Side-chain swaps in a minibinder against a NUDIX domain-containing protein

The target was a NUDIX domain-containing protein from Pseudomonadota.

Target sequence: MRRRDSARLLILNGDGHLLLFRFVPDHSRNFWATPGGGVDEGETFEQAAIRELFEETGIKVAAVDPPVFQRELVFPLPTSGEPVVSEERFFLIEVPDTTLSRAGWTDLEVKLMTEHRWWSRDALLRTTVTVYPDNLVEILAGTRFR

Starting binder sequence: MNKGIEVDVYDSEGRLLKTLDVKGLFRFMAEESPPFLVEILMEMLPPFDSLTLSQAKRSIRSLIPIALFFGPRRMRRLTFKIRER

Backbone model:
């Protein structure tokens, strides 16, 4: 069965606010999502988390703690009906400073990364825009997210 | 769905791998995307026929980088060129 594995990053600053990026797939919609990306062939989830962290924020770490949340979903591709297994593992990363660096940005991040924001727990609870994943408050329960 | 838009996909060495129409492009992106993005793609596809050519091209330009961002790293080596047929 074909796999679509992802490492997602839950990045909290010193205020306990969560980093989200804004995406605009067309003029009529936008969404905010945790940073992160697909796990490449031959790559572990941890390796993908470390790589994506640097690419998206410029932050280099030698290791990450075990994921604080993970889930697996089997779904049919809408065009072919082929079943796909998607596993997402969420890694908590606490940073002392809110400064992001573009040093790790590839051409893709340059084209795509138009807006980021550090979200408080209250802001996340009040928002009416789509946020992925939709259960971040639950995922971040027991962390320094506030 | 067929707006006269084609997307040419090139490898990292500049070789043309394939040419996709709009439906083909959506299929290509969905096959490499996590479930939440597949849901967004499926919501975007039916109303695509009601867009003007200019709107359709802008939407595709916005969508491709998002699909590359959430997809596997091997897709980031591809170049996508949007053209009118």
């Amino acid at each position: 069965m074909r796999r679509r594995d992802s490492a997602r990053l839950l990045i909290l600053n010193g205020d306990g606010h969560l980093l989200l990026f804004r995406f605009v797939p067309d003029h009529s919609r936008n969404f905010w999502a945790t940073p992160g990306g697909g796990v490449d062939e031959g790559e572990t989830f941890e390796q993908a988390a470390i790589r994506e962290l640097f690419e998206e924020t410029g932050i280099k770490v030698a290791a990450v703690d075990p994921p604080v949340f993970q889930r697996e979903l089997v779904f049919p591709l809408p065009t072919s009906g082929e079943p796909v297994v998607s596993e997402e593992r969420f890694f908590l990363i606490e940073v002392p400073d809110t400064t992001l660096s573009r040093a790790g940005w590839t051409d893709l991040e340059v084209k795509l990364m138009t807006e980021h924001r550090w979200w408080s727990r209250d802001a996340l609870l009040r928002t009416t825009v789509t946020v992925y994943p939709d259960n971040l408050v639950e995922i971040l329960a027991g962390t320094r997210f506030r | 769905m067929n707006k006269g838009i084609e997307v040419d996909v090139y490898d990292s060495e500049g070789r043309l791998l394939k040419t996709l129409d709009v439906k083909g492009l959506f299929r290509f992106m969905a096959e490499e995307s996590p479930p939440f993005l597949v849901e967004i793609l499926m919501e975007m596809l039916p109303p695509f026929d009601s867009l003007t050519l200019s709107q359709a091209k802008r939407s595709i330009r916005s969508l491709i980088p998002i699909a590359l961002f959430f997809g596997p790293r091997r897709m980031r080596r591809l170049t996508f060129k949007i053209r009118e047929r």

Nothing was measured in the lab, and every structure and outcome below is a computed prediction.

Trial 1 placed I40A+I66T+F70L on the binder; predicted affinity fell sharply relative to the starting design, which remained the working design. I40, in helix 2, had rested on target F31. In helix 3, I66 had met target F23 and P25, and F70 had lain against target R8, F23, F31 and A33. The variant could not be placed reliably, probably because three hydrophobic anchors shrank at once.

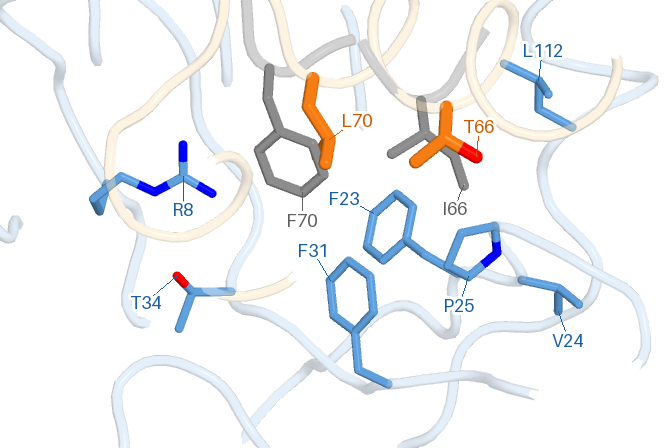
Binder swaps F70L and I66T near target R8, F23, P25 and F31, with old side chains gray, new ones orange and target residues blue. Only one of the repeated predictions is pictured each time, with dashes for its possible hydrogen bonds; the text follows the consensus of the predictions, so the two can differ.

In trial 2, the S62M+P65I+R76K variant kept its predicted affinity and was not adopted. In helix 3, M62 reached target P25, which serine had only grazed, and I65 added target L108 to the proline's contact with L112. In helix 4, K76 retained the arginine's salt bridges to target E52 and E55 but lost E109 and L108. These gains and losses may have offset each other.

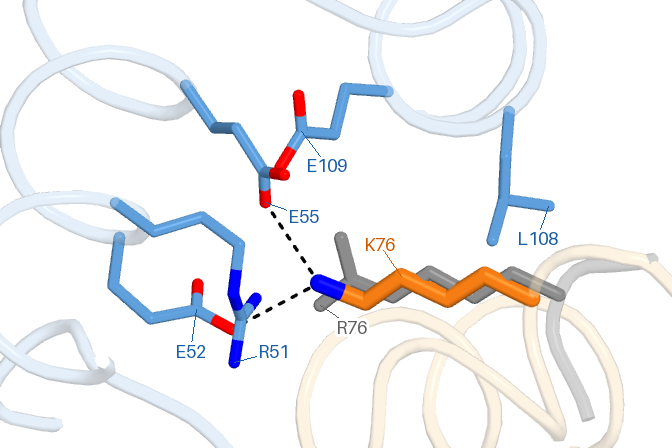
Binder swap R76K near target R51, E52, E55, L108 and E109.

With E32D in trial 3, the binder's affinity was expected to hold steady. The shorter acid in helix 1 still formed a salt bridge with target R4, so either length appeared adequate. The working design kept E32.

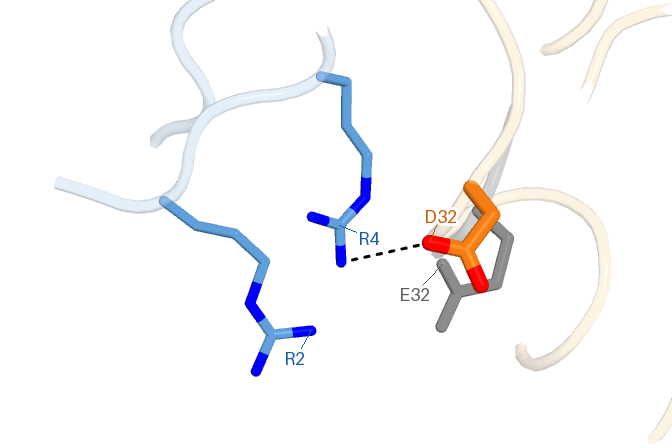
Binder swap E32D beside target R2 and R4.

For trial 4, the prediction was that F36L+F69V+P72K greatly weakened binding, leaving no dependable binding arrangement. F36, in helix 2, had touched target F31 and Y132, while F69, in helix 3, had spanned target F23, E56, L112 and M113. P72, in the loop before helix 4, had only brushed target D40. Losing two aromatic rings was a plausible cause, though the proline swap could also have contributed.

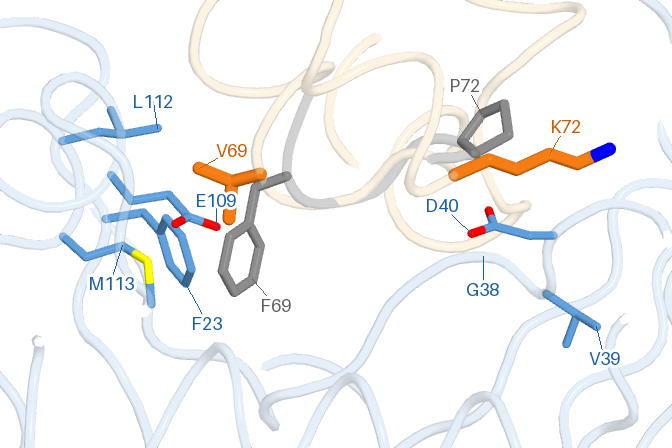
Binder swaps F69V and P72K near target F23, G38, D40, L112 and M113.

Trial 5 introduced A30Y+P34S+L63R; modelled affinity dropped far below that of the working design. Y30, in helix 1, pressed on target F75, L77 and P78, where alanine had scarcely reached L77. S34, in a loop, made only glancing contacts, as the proline had, and R63, in helix 3, gave up the leucine's contact with target P25. The binder also shifted on the target, so the tyrosine's added bulk may have displaced it.

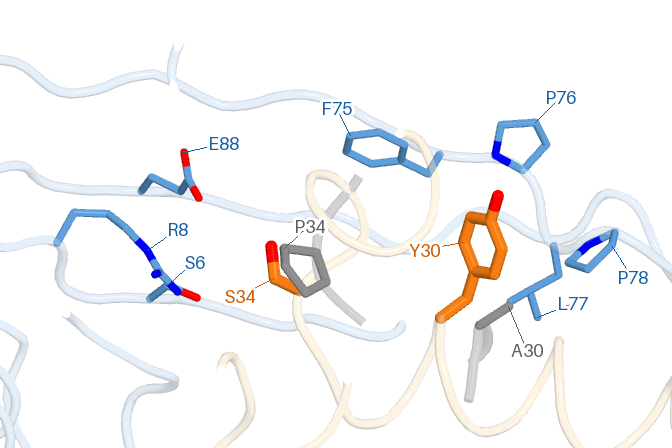
Binder swaps A30Y and P34S near target S6, F75, L77, P78 and E88.

The L68D+F69G+F70A variant of trial 6 lost much of its predicted affinity, and its position on the target became uncertain. These swaps removed both rings from the end of helix 3 and put a charge where leucine had covered target L108. Little nonpolar surface remained there to bury against target F23 and L112, and the glycine may also have loosened the helix.

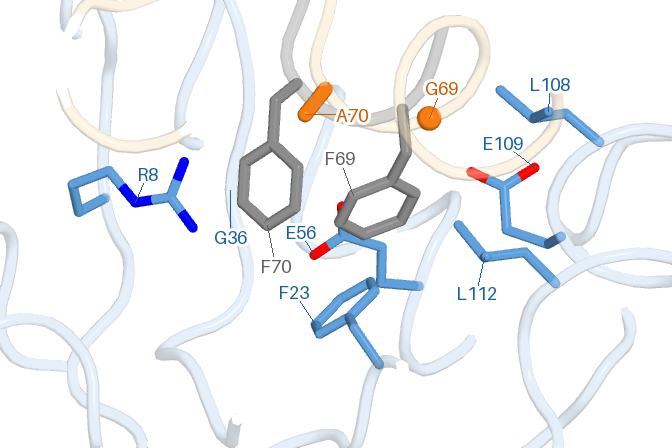
Binder swaps F69G and F70A laid onto the earlier design's pose, near target R8, F23, E56 and L112.

When the binder carried A30V+F36I+P65V in trial 7, its affinity was predicted to fall steeply. V30 met target P78 and T79, and V65 spread from target L112 onto L108, E109 and M113. I36, however, held only target Y132 and lost F31. The broader contacts did not compensate, perhaps because a branched aliphatic side chain could not replace the flat ring at 36, although no swap was isolated.

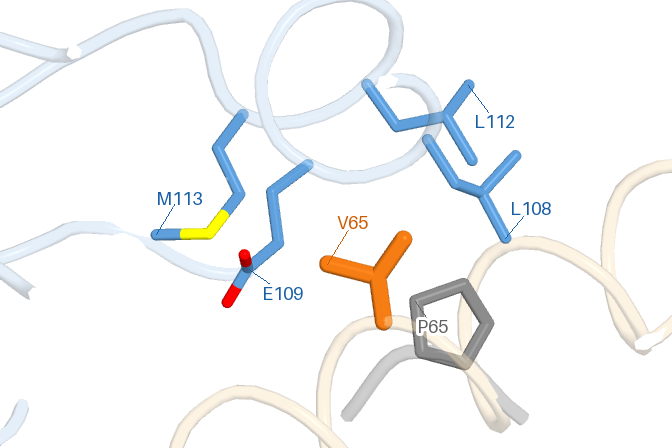
Binder swap P65V near target L108, E109, L112 and M113.

In trial 8, the calculation suggested that R58S left binding about unchanged. The arginine, in helix 3, had hydrogen-bonded to target H27, whereas serine made no lasting contact. That bond therefore seemed dispensable, but with no gain the swap was not kept.

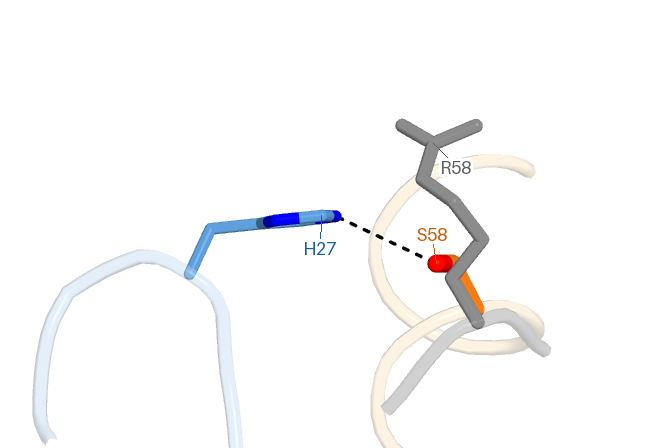
Binder swap R58S beside target H27.

Trial 9 made M42A on the binder; predicted affinity increased, and this variant became the working design. The methionine, in helix 2, had leaned on target P78, which alanine hardly reached. Elsewhere, binder E31 gained contact with target R2, and binder F70 formed a backbone hydrogen bond with target G38. That bond had also appeared in trials 2 and 3 without benefit, so the contacts did not fully explain the gain. A smaller side chain may have let the binder settle more comfortably.

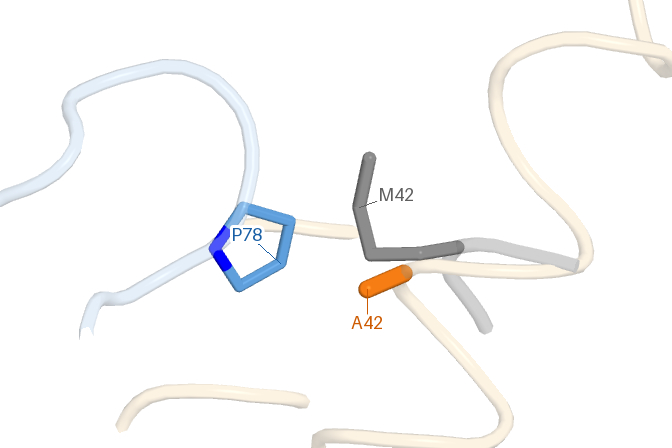
Binder swap M42A beside target P78.

The R27K+A42E+F69Y variant in trial 10 retained about the same modelled affinity and was set aside. In helix 1, K27 lost the arginine's salt bridge to target E82, while E42 found no stable partner. Y69 preserved the ring's contacts with target F23, E56 and L112, and its hydroxyl allowed hydrogen bonds to target E56 and the G36 backbone. The new bonds brought no net advantage in this combination.

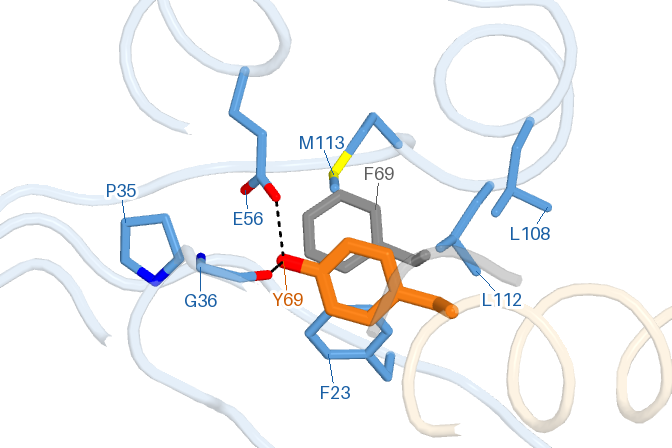
Binder swap F69Y near target F23, G36, E56, L108 and L112.

With F36H alone in trial 11, affinity for the target was expected to fall. In the working design, F36 had sat among target R8, F31, A33 and Y132, but histidine reached only F31 and Y132. Nearby, binder E32 lost its salt bridge to target R4. Together with the leucine and isoleucine variants, this suggested that the site favored a ring that was both large and nonpolar.

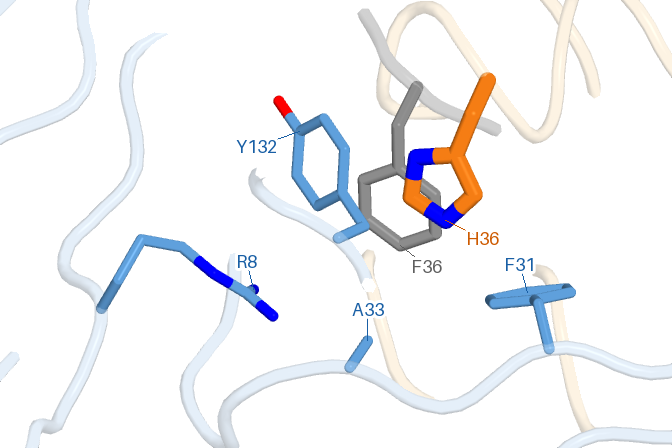
Binder swap F36H near target R8, F31, A33 and Y132.

For trial 12, the model indicated that R27K+E32D+F69Y weakened binding. Y69 again hydrogen-bonded to target E56 and G36. K27 lay against target T79 without bridging to E82, and this time D32 made only faint contact with target R4. Losing both salt bridges from helix 1 may have mattered, since trial 10, which shared two of these swaps and kept E32, had shown no decline.

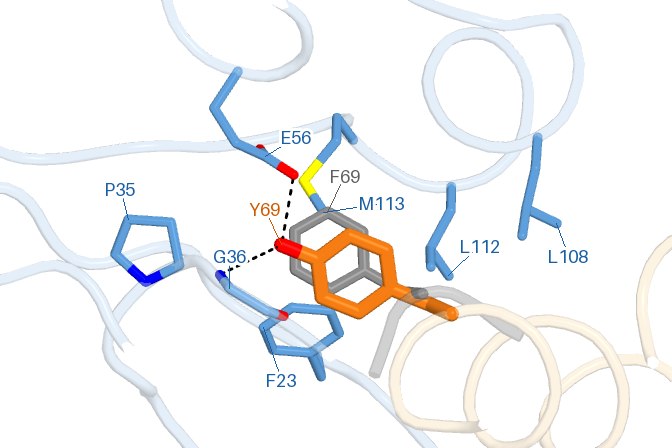
Binder swap F69Y with target F23, P35, G36, E56 and M113.

Trial 13 put E32F+V38S+P72R on the binder; computed affinity decreased relative to the working design. F32 traded the salt bridge with target R4 for a backbone hydrogen bond. S38, in helix 2, still touched target F75 but offered it less nonpolar surface than valine had. R72 lay against target G38 and D40, whereas the proline had met R4 and G38. Any of the three swaps could have been responsible.

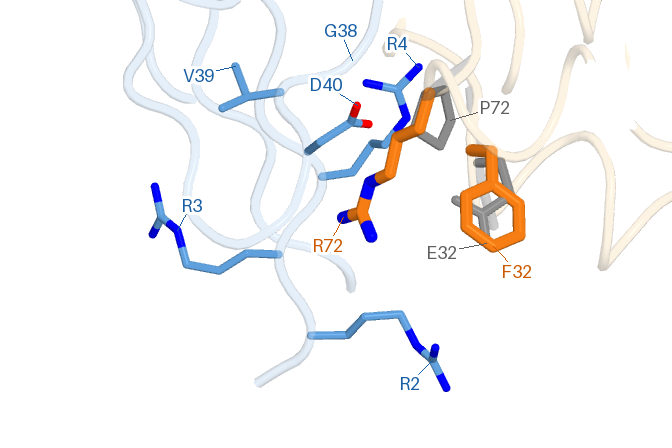
Binder swaps P72R and E32F near target R2, R4, G38 and D40.

In trial 14, the V38S+F70Q+R73Y variant suffered a large loss of predicted affinity. S38 moved from target F75 to P78. Q70 kept the backbone bond to target G38 and hydrogen-bonded to R8, but abandoned the ring's contacts with F23 and A33. In helix 4, Y73 stayed against target R51 but lacked the arginine's salt bridge to D40. One new polar bond was apparently poor compensation for the lost hydrophobic and ionic contacts.

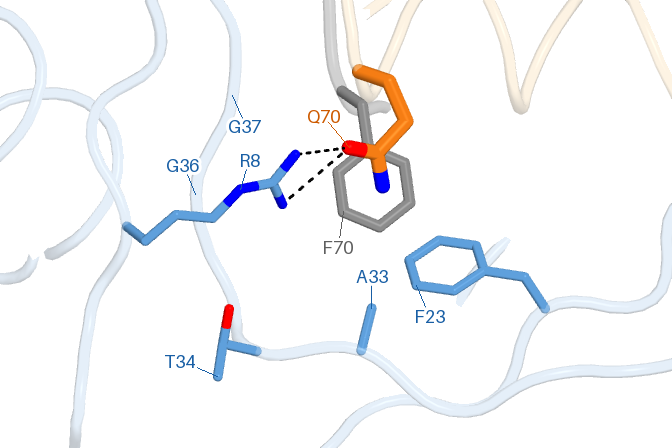
Binder swap F70Q near target R8, F23, A33 and G36.

Given P65Y in trial 15, the binder was predicted to maintain its affinity. Tyrosine covered target L108 as well as L112, much as isoleucine had in trial 2, while binder R76 let go of L108. The position seemed to have room for a large side chain without rewarding it, and P65 stayed.

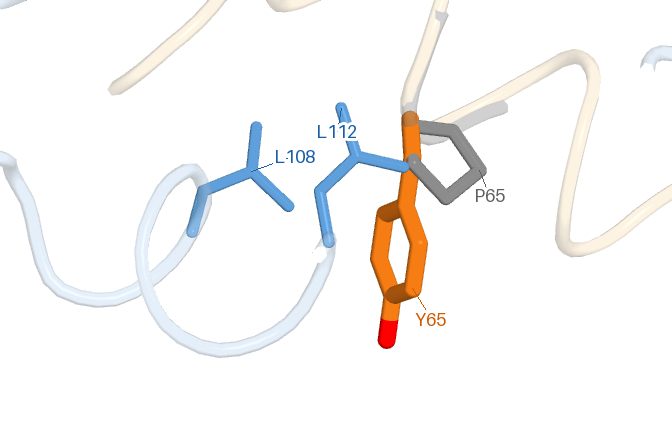
Binder swap P65Y beside target L108 and L112.

The prediction in trial 16 was that P72E severely weakened binding. Glutamate kept the proline's contact with target G38, lost R4, and brought a negative charge close to target D40. Repulsion probably contributed, but the variants with lysine or arginine here had also declined, albeit alongside other swaps. An explanation consistent with all three was that the rigid proline shaped the loop that ran along target G38.

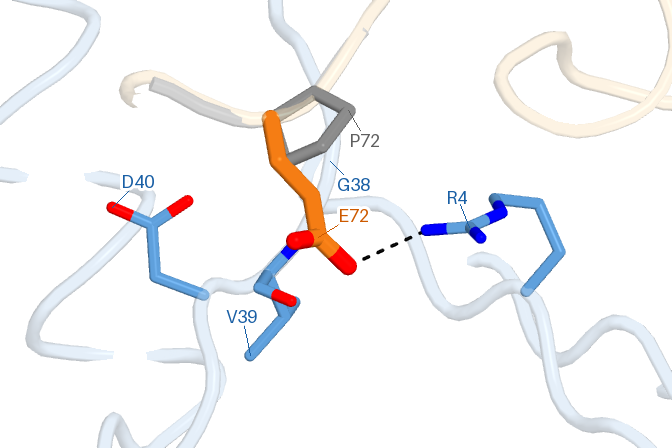
Binder swap P72E near target R4, G38, V39 and D40.

Trial 17 brought K23Y+E32W+F70L to the binder; modelled affinity sank well below that of the working design. Y23, in helix 1, made fuller contact with target T79 than lysine had, and W32 lay against target R4 without a salt bridge. L70 retained target F23 but lost A33 and the backbone bond to G38. Every variant lacking F70 had declined sharply, which implicated that ring, although it was never changed alone.

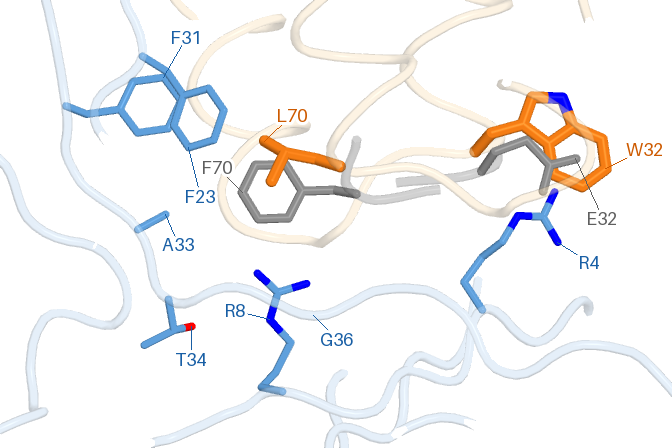
Binder swaps F70L and E32W near target R4, R8, F23 and A33.

The R27D+E32D+A42S variant of trial 18 gained predicted affinity and became the working design. Where arginine had bridged to target E82, D27 nestled against target L77 and T79 and hydrogen-bonded to S80 and to the backbone of T79 and S80. A short carboxylate is well suited to accepting such bonds from a loop. D32 only skimmed target R4, and S42, like alanine, stayed almost clear of P78. The new bonds made R27D a plausible source of the gain, but it was not tested separately.

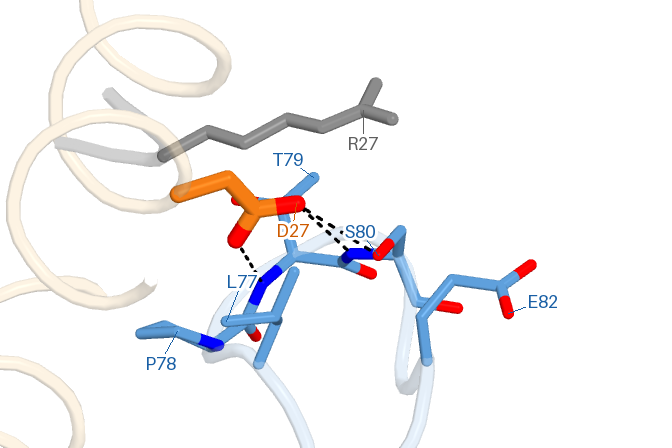
Binder swap R27D near target L77, P78, T79, S80 and E82.

That design was the best overall. It differed from the start by R27D+E32D+M42S, had a confidently modelled interface, and was predicted to bind far better.

Final binder sequence: MNKGIEVDVYDSEGRLLKTLDVKGLFDFMAEDSPPFLVEILSEMLPPFDSLTLSQAKRSIRSLIPIALFFGPRRMRRLTFKIRER

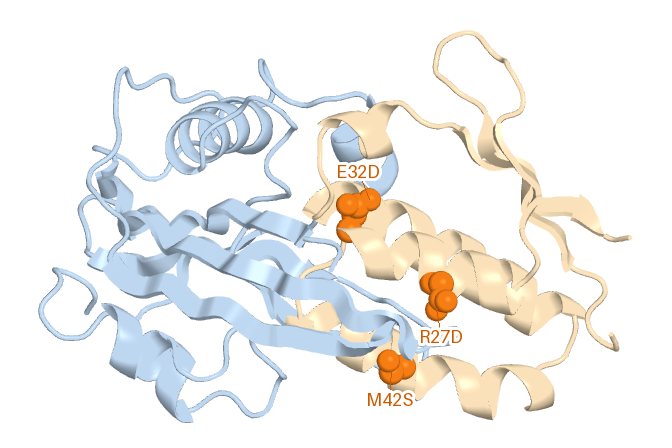
The final complex, with the target pale blue, the binder pale orange and side chains differing from the start as orange spheres.

Taken together, the predictions favored a hydrophobic center built on binder F36, against target F31 and Y132, and on F69 and F70, against target F23, with F69 also reaching L112 and F70 reaching A33. Tyrosine at 69 was tolerated in one combination but not another. Binder P35, I40, L63, I66 and L68 supplied the surrounding nonpolar contacts. P72 was best retained beside the backbone bonds to target G38, and binder R73 and R76 provided positive charge for target D40, E43, E52 and E55. Along the target loop from L77 to S80, the preferred design had short side chains: aspartate at binder position 27 and alanine at 30, with serine at 42, where alanine had also done well. Positions 58 and 65 appeared more forgiving.

The predictions argued against smaller or nonaromatic replacements at 36, 69 and 70, an acid at 72 near target D40, and, less certainly, added bulk at 30 or an aromatic residue at 32. Much of this evidence came from combined swaps; of the unfavorable changes, only F36H and P72E were examined alone.